# Mutations in a minibinder against a glyoxalase family protein

The target was a glyoxalase/bleomycin resistance/dioxygenase family protein from Aeromonadaceae.

Target sequence: MFAFHHVTISVRELDTAEGFYRGLGFVPAYRWQDDEGQLQICHLRLGQALLELYCFRPVDDPELSAMPPWAHGFRLGLRHFALQVDDLDRALNALHGAGMLVDKPSPVKGQTCARYVFILDPDGNSVELLEGPLVEIQRPESDSLGR

Starting minibinder, 94 residues: GKEEVKEKGIEVVKKLKEQVNPELKPLAEELLKLVENLKAETIDKIQKLSNKIFEEMGKIAFETGESKEQMIARINLKSQMVQVIVMMKNEYLQ

Backbone model:
């Protein structure tokens, strides 16, 4: 039996990234570094979710894309992670008022009818904010009964 | 558009200039001039200079002790600067 454990992102500096994610409600849980100081790790918890931050030396700066994050979906690999919010407009107002966003993005309605936006952390990592709980939206009746 | 992104960049760098210690004011002023004369070919220099300024701000904050409010403001400014640089790349580089 498997359970989801964590997502990992790379960041330039742990204290800066930790501060940003604390602004999203994450709580620090663990830090570690290797003997040579080439890798530092931070674990942040949000409810049952665990976010792992890697800080490597040297840093290979990401090439920031001129295209929207969703336009890179045709490239194979991991895309982004998402955080659930109950009220997306309220969350965006709070983040913008706290100075975490330069502009307040306009929510988009997805194919699942859930509203979402993308924001950027201090290192340019994409974070999706998705309104509402993750529930089954469209399932055949037999699949729903079968679990 | 391009002009709105440039104005937003200027706004963020002016906030940065107000927050940096006196020893970093010349670098923040240099960054402001780069953003005021924003071109496709200068965005890489803007990003590199921004990274240098925030790295030095962090070192000074660690050495002198910063309040929680000062730390939050510094981290938020870094986030805003990254967001503006992405906007610049989107408008000027394709």
């Amino acid at each position: 039996m498997f359970a989801f454990h964590h997502v990992t992102i790379s960041v330039r500096e742990l204290d800066t990234a930790e501060g940003f994610y604390r602004g999203l409600g994450f709580v620090p849980a663990y830090r570690w570094q290797d003997d040579e100081g080439q890798l530092q790790i931070c674990h942040l918890r949000l409810g049952q979710a665990l976010l792992e931050l890697y800080c490597f030396r040297p840093v290979d700066d990401p090439e920031l894309s001129a295209m929207p994050p969703w336009a890179h979906g045709f490239r194979l690999g991991l895309r982004h992670f998402a955080l659930q919010v109950d009220d997306l407009d309220r969350a965006l107002n709070a983040l913008h008022g706290a100075g975490m966003l330069v502009d307040k993005p306009s929510p988009v309605k997805g194919q699942t009818c859930a509203r979402y936006v993308f924001i950027l952390d201090p290192d340019g990592n994409s974070v999706e904010l998705l309104e509402g709980p993750l529930v089954e939206i469209q399932r055949p009746e037999s699949d729903s009964l079968g679990r | 558009g391009k002009e709105e992104v440039k104005e937003k960049g200027i706004e963020v760098v002016k906030k940065l200039k107000e927050q940096v210690n006196p020893e970093l004011k010349p670098l923040a002023e240099e960054l402001l001039k780069l953003v005021e004369n924003l071109k496709a070919e200068t965005i890489d220099k803007i990003q590199k200079l921004s990274n240098k300024i925030f790295e030095e701000m962090g070192k000074i904050a660690f050495e002198t002790g910063e309040s929680k409010e000062q730390m939050i403001a510094r981290i938020n400014l870094k986030s805003q600067m990254v967001q503006v640089i992405v906007m610049m790349k989107n408008e000027y580089l394709q």

The site combined a target helix bearing Thr16, Gly19 and Phe20 with the stretch from Ala98 to Asp103, a nonpolar patch at Leu120 and Pro122, and a loop around Leu64. The binder covered it mainly with helix 4, while its Lys8, on helix 1, formed a salt bridge with target Asp103.

All structures and outcomes here came from a prediction model, not from measurement, and real binding may differ. Each variant was compared with the best design up to that point, called the reference.

## 1. Met87→Phe

When Met87→Phe was put into the binder, predicted affinity fell. On helix 4, the methionine had rested against target Val102 and Asp103. A rigid ring may fit that loop less well than a flexible chain, but the variant could not be placed reliably, so its contacts were unknown.

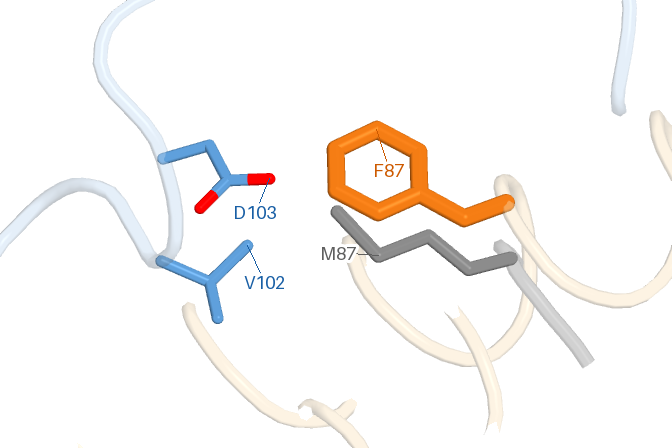
Met87→Phe beside target Val102 and Asp103, with the old side chain gray, the new one orange and target residues blue. In every panel, a dashed line is a polar contact in that particular model; the description keeps to bonds found in a majority of the models.

## 2. Gln47→Asn/Ser79→Val

With Gln47→Asn/Ser79→Val in place, modelled binding was weaker than for the reference. Binder Gln47, on helix 3, had only grazed target Asp61 and Leu64, whereas Ser79, on helix 4, had sat against target Phe20. No dependable complex emerged, and the effects of the two mutations could not be separated.

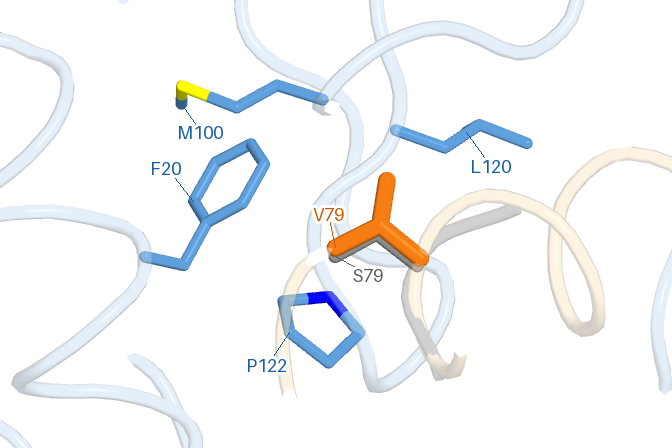
Ser79→Val laid onto the reference pose, among target Phe20, Met100, Leu120 and Pro122.

## 3. Asn51→Asp

The computed interaction between the target and the Asn51→Asp variant suffered. This helix 3 asparagine had brushed target Arg12 and Asp61. A carboxylate could attract the first and repel the second, but the variant's position was too uncertain to show which mattered.

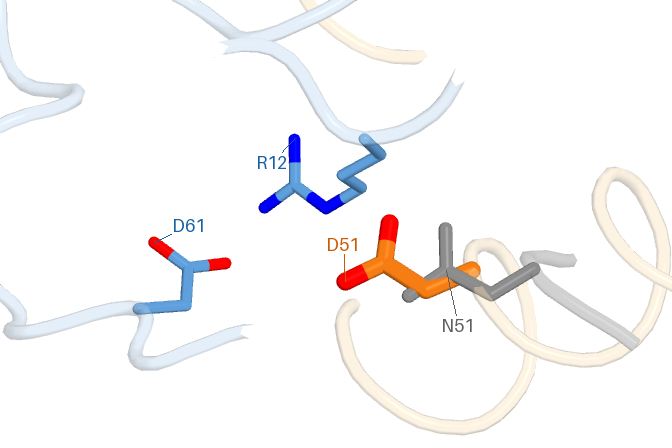
Asn51→Asp near target Arg12 and Asp61.

## 4. Gln83→Ser

Introducing Gln83→Ser gave looser predicted binding. From helix 4, the glutamine had hydrogen-bonded to the backbone of target Met100 and Val102 and lain against Leu101, Val102 and Leu120. Serine was probably too short to span that distance, although no trustworthy structure confirmed this.

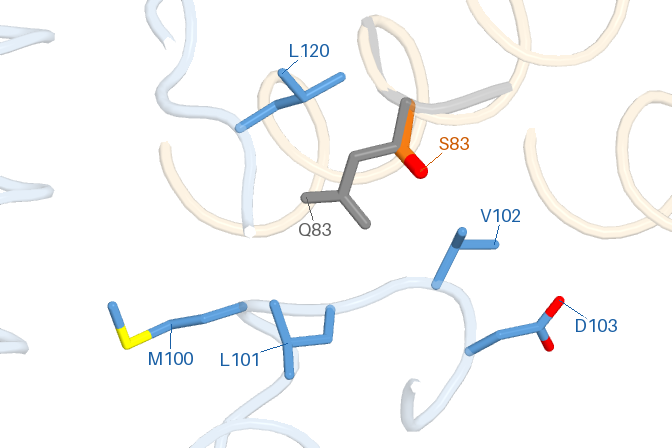
Gln83→Ser laid onto the reference pose, facing target Met100, Leu101, Val102 and Leu120.

## 5. Phe62→Lys/Arg74→Lys

The Phe62→Lys/Arg74→Lys variant gained a great deal of predicted affinity and became the reference. On binder helix 3, Phe62 had made no lasting target contact, while Lys62 just reached target Glu13. On helix 4, Arg74 had skimmed target Thr16, while Lys74 had no regular partner. Such faint contacts did not explain the gain, and neither mutation could be credited alone.

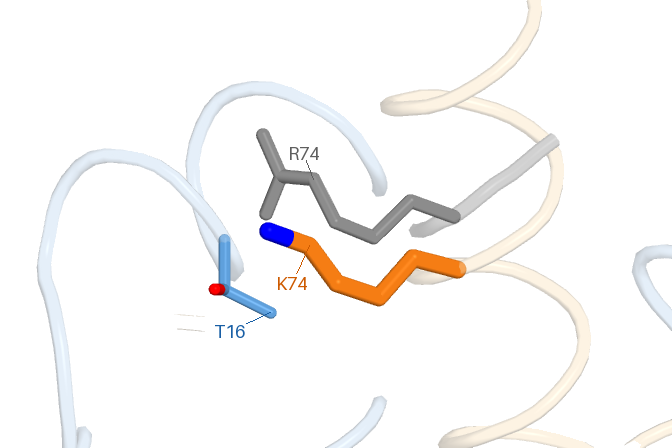
Arg74→Lys near target Thr16.

## 6. Lys78→Met

When Lys78→Met went into the binder, expected affinity fell sharply. The helix 4 lysine had leaned on target Pro122, close to the like charge of target Arg12. Removing that repulsion might seem helpful, yet the variant found no well-defined position, suggesting that the lysine contributed something methionine could not.

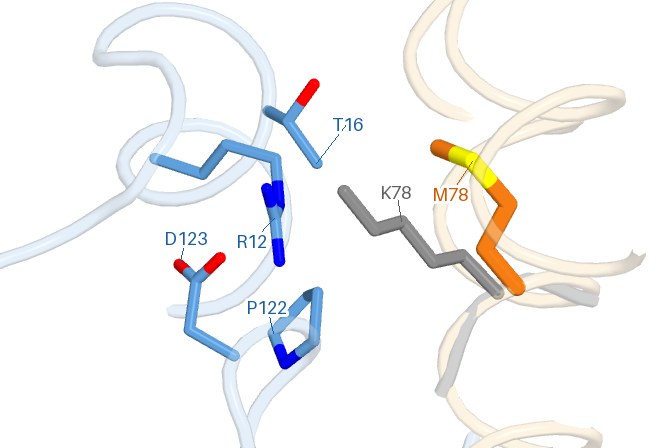
Lys78→Met laid onto the reference pose, near target Arg12, Thr16 and Pro122.

## 7. Val82→Asn

With Val82→Asn in place, predicted binding was far weaker than for the reference. The helix 4 valine had pressed against target Pro122. Asparagine instead touched target Leu64 and hydrogen-bonded to the backbone of Asp121 and Pro122, while binder Gln83 lost contact with target Leu120. Burying an amide strips away its water, and the new bonds probably did not repay that cost.

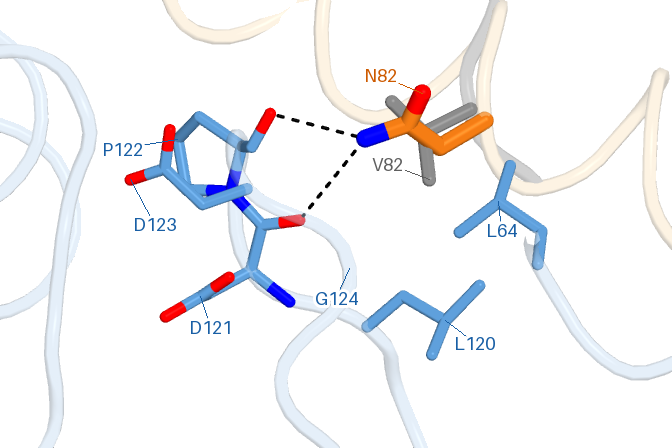
Val82→Asn among target Leu64, Leu120, Asp121 and Pro122.

## 8. Lys68→Glu

The modelled interaction between the target and the Lys68→Glu variant benefited, and the mutation was carried forward. Neither side chain at this helix 4 position held a steady target contact, so the contacts offered no explanation. A longer-range effect of the charge reversal was one possibility.

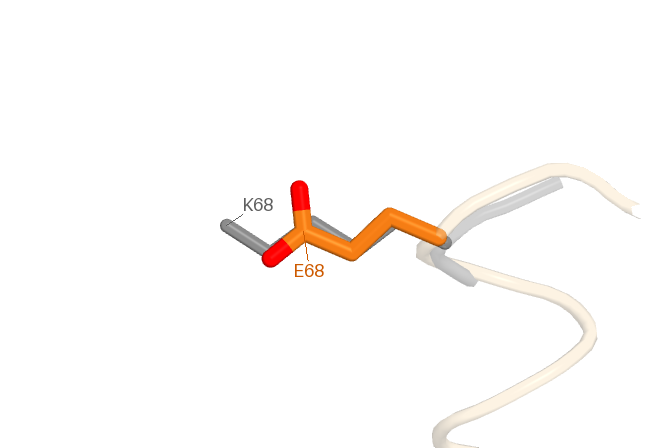
Lys68→Glu, with no target residue close enough to be drawn.

## 9. Gln83→Trp

Introducing Gln83→Trp led to much looser computed binding, with no credible bound arrangement. Tryptophan's bulky ring presumably could not reproduce the amide's hydrogen bonds to target Met100 and Val102. Since the smaller serine had also lost ground, the position appeared to need glutamine's particular reach and polarity.

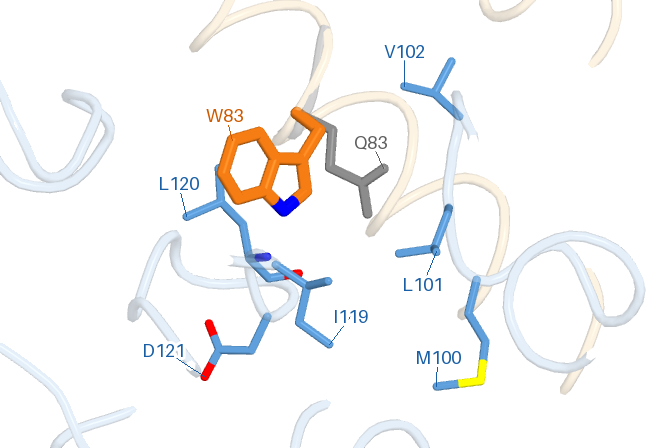
Gln83→Trp laid onto the reference pose, near target Met100, Leu101, Val102 and Leu120.

## 10. Ser79→Val/Val86→Ile

The Ser79→Val/Val86→Ile variant lost predicted affinity. Binder Val79 kept the contact with target Phe20 and added Pro122. Further along helix 4, Ile86 stayed on target Leu120 but exchanged Pro68 for Met67.

Elsewhere, binder Lys8 reached target Val102, and binder Asn76 left target Met100. Target Glu63 gained a salt bridge with binder Lys89 but also neared the like charge of binder Asp44. Ser79→Val had now appeared in two losing pairs, making it a suspect, though neither isolated it.

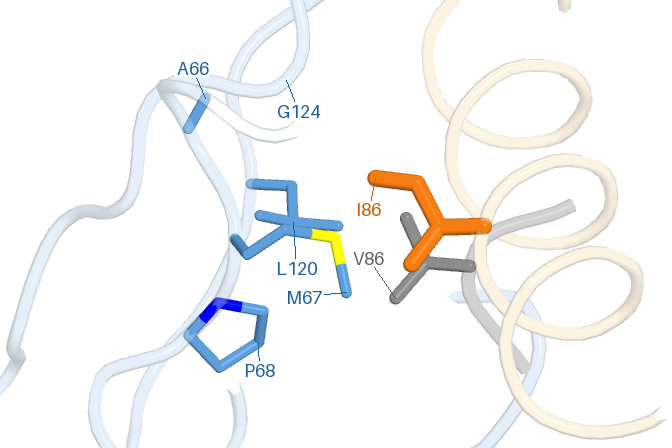
Val86→Ile beside target Ala66, Met67, Pro68 and Leu120.

## 11. Ser79→Lys

When Ser79→Lys was put into the binder, modelled affinity dropped steeply. Serine had fitted against target Phe20, and a long, charged side chain probably found neither room nor enough water there. The variant's own contacts could not be assigned with confidence.

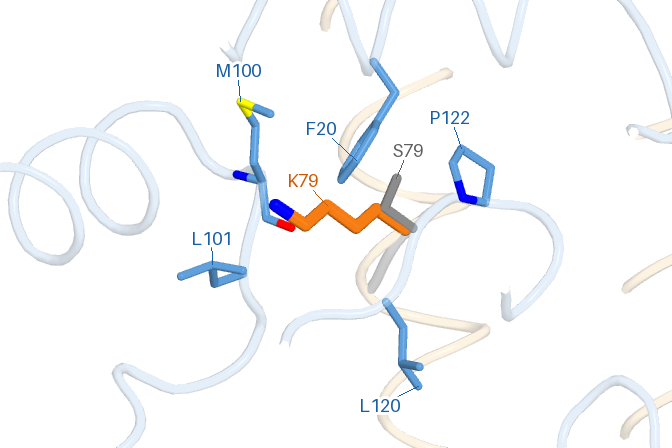
Ser79→Lys laid onto the reference pose, among target Phe20, Met100, Leu120 and Pro122.

## 12. Asn51→Asp/Lys78→Tyr

With Asn51→Asp/Lys78→Tyr in place, binding was predicted to be much weaker than for the reference. Binder Asp51 turned a glancing contact with target Arg12 into a salt bridge. Binder Tyr78 replaced the repulsion from that arginine with a hydrogen bond and stayed on target Pro122. Binder Glu68 also paired with target Arg22, while binder Val86 lost target Pro68.

These mostly attractive changes did not account for the loss, though it agreed with the earlier single mutations at both positions.

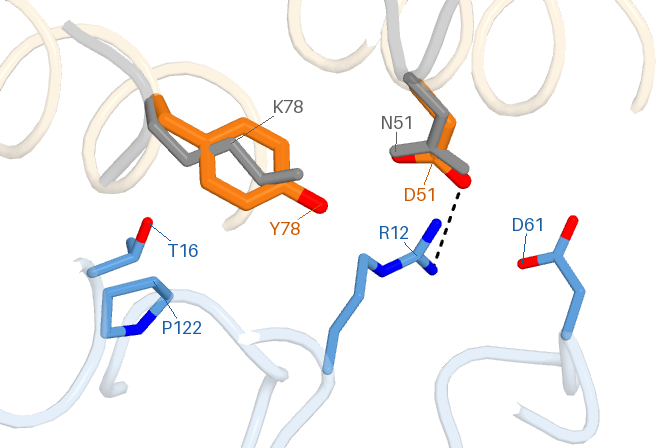
Asn51→Asp/Lys78→Tyr with target Arg12, Thr16, Asp61 and Pro122.

## 13. Ile75→Gly

The predicted interaction between the target and the Ile75→Gly variant benefited greatly, making it the reference. The helix 4 isoleucine had lain against target Thr16, Gly19 and Phe20, whereas glycine only brushed these and Pro122.

Binder Lys62 gained a salt bridge with target Asp15, which also came near the like charge of binder Glu66, and binder Lys8 reached target Val102. Binder Asn76, Gln83 and Val86 lost their packing against target Gly99, Leu101 and Pro68, respectively. Glycine usually destabilizes a helix, but removing the side chain may have let helix 4 settle closer to the target helix.

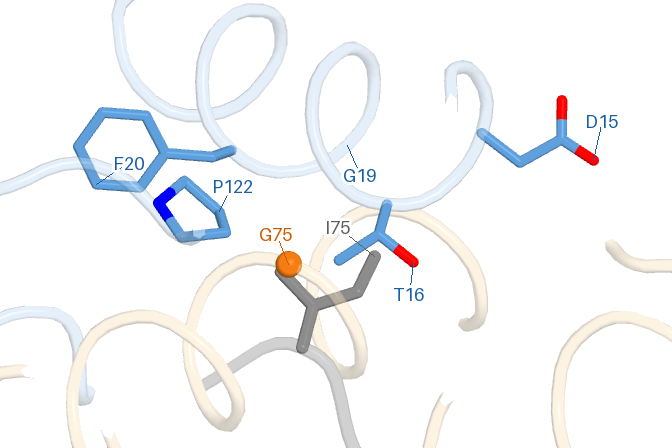
Ile75→Gly opposite target Asp15, Thr16, Gly19, Phe20 and Pro122.

## 14. Ile72→Val

Introducing Ile72→Val left expected binding about steady, and the reference was retained. On helix 4, isoleucine had covered target Gly19, Arg22 and Gly23. Valine, one carbon smaller, gave up only Gly23, a contact that apparently mattered little.

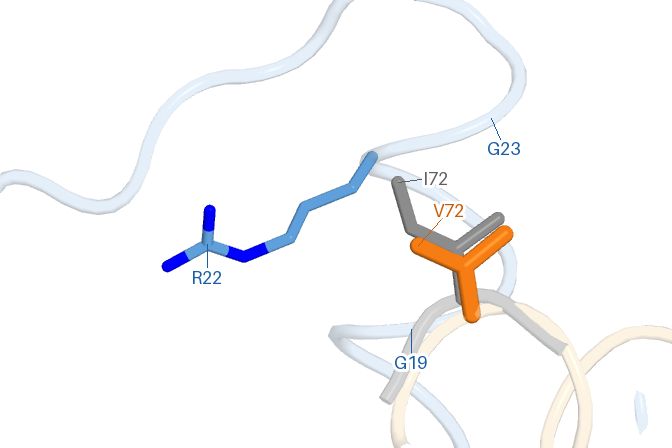
Ile72→Val against target Gly19, Arg22 and Gly23.

## 15. Asn51→Gly/Gln80→Asp

The Asn51→Gly/Gln80→Asp variant lost a great deal of computed affinity. Binder Asn51 had by now settled against target Arg12, a contact that glycine lacked. On helix 4, Asp80 still touched target Val102 but lost the glutamine's packing and backbone hydrogen bond at Gly99. Aspartate is shorter and, when charged, cannot donate such a bond.

Binder Asn76 and Lys78 also lost hydrogen bonds to the backbone of target Ala98 and Pro122, respectively. Binder Val86 left target Leu64, and binder Asp44 approached the like-charged target Glu63. Either mutation could have caused this wider disruption.

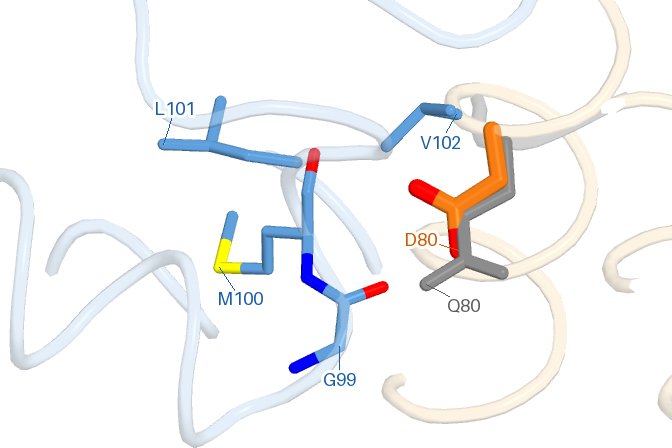
Gln80→Asp beside target Gly99, Met100, Leu101 and Val102.

## The best design and what the target wanted

The best design was variant 13, which carried Phe62→Lys/Lys68→Glu/Arg74→Lys/Ile75→Gly and was predicted to bind far better than the start.

Final sequence: GKEEVKEKGIEVVKKLKEQVNPELKPLAEELLKLVENLKAETIDKIQKLSNKIFEEMGKIAKETGESEEQMIAKGNLKSQMVQVIVMMKNEYLQ

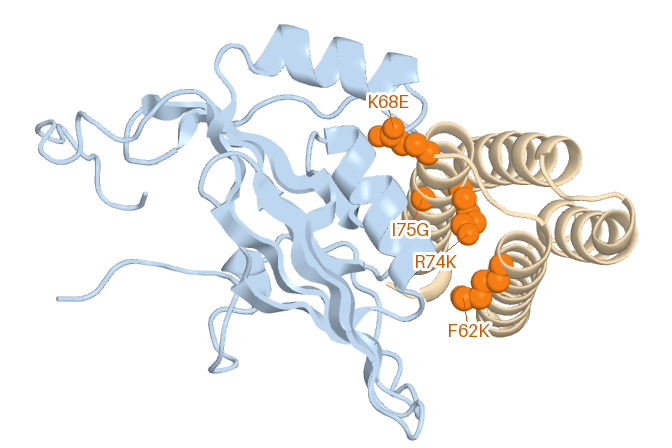
The whole final complex, with the target pale blue, the binder pale orange and side chains that differ from the start as orange spheres.

The predictions favored an interface carried by binder helix 4. Its amides Asn76, Gln80 and Gln83 bonded to the target backbone between Ala98 and Val102, with the clearest evidence for Gln83. Its nonpolar Val82 and Val86 covered target Leu64 and Leu120, and its flexible Met87 lay on target Val102.

Opposite the target helix, the predictions favored small binder residues, glycine at 75 and serine at 79, and accepted isoleucine or valine at 72. Binder Lys62 and Glu68 ended up complementing target Asp15 and Arg22. Binder Lys78 and Asn51 were best retained, despite the like charge of target Arg12 near the lysine.

The predictions disfavored aromatic rings at binder positions 83 and 87, a short side chain at 83, lysine at 79 and asparagine at 82. Added hydrogen bonds or salt bridges were no guarantee of better predicted binding.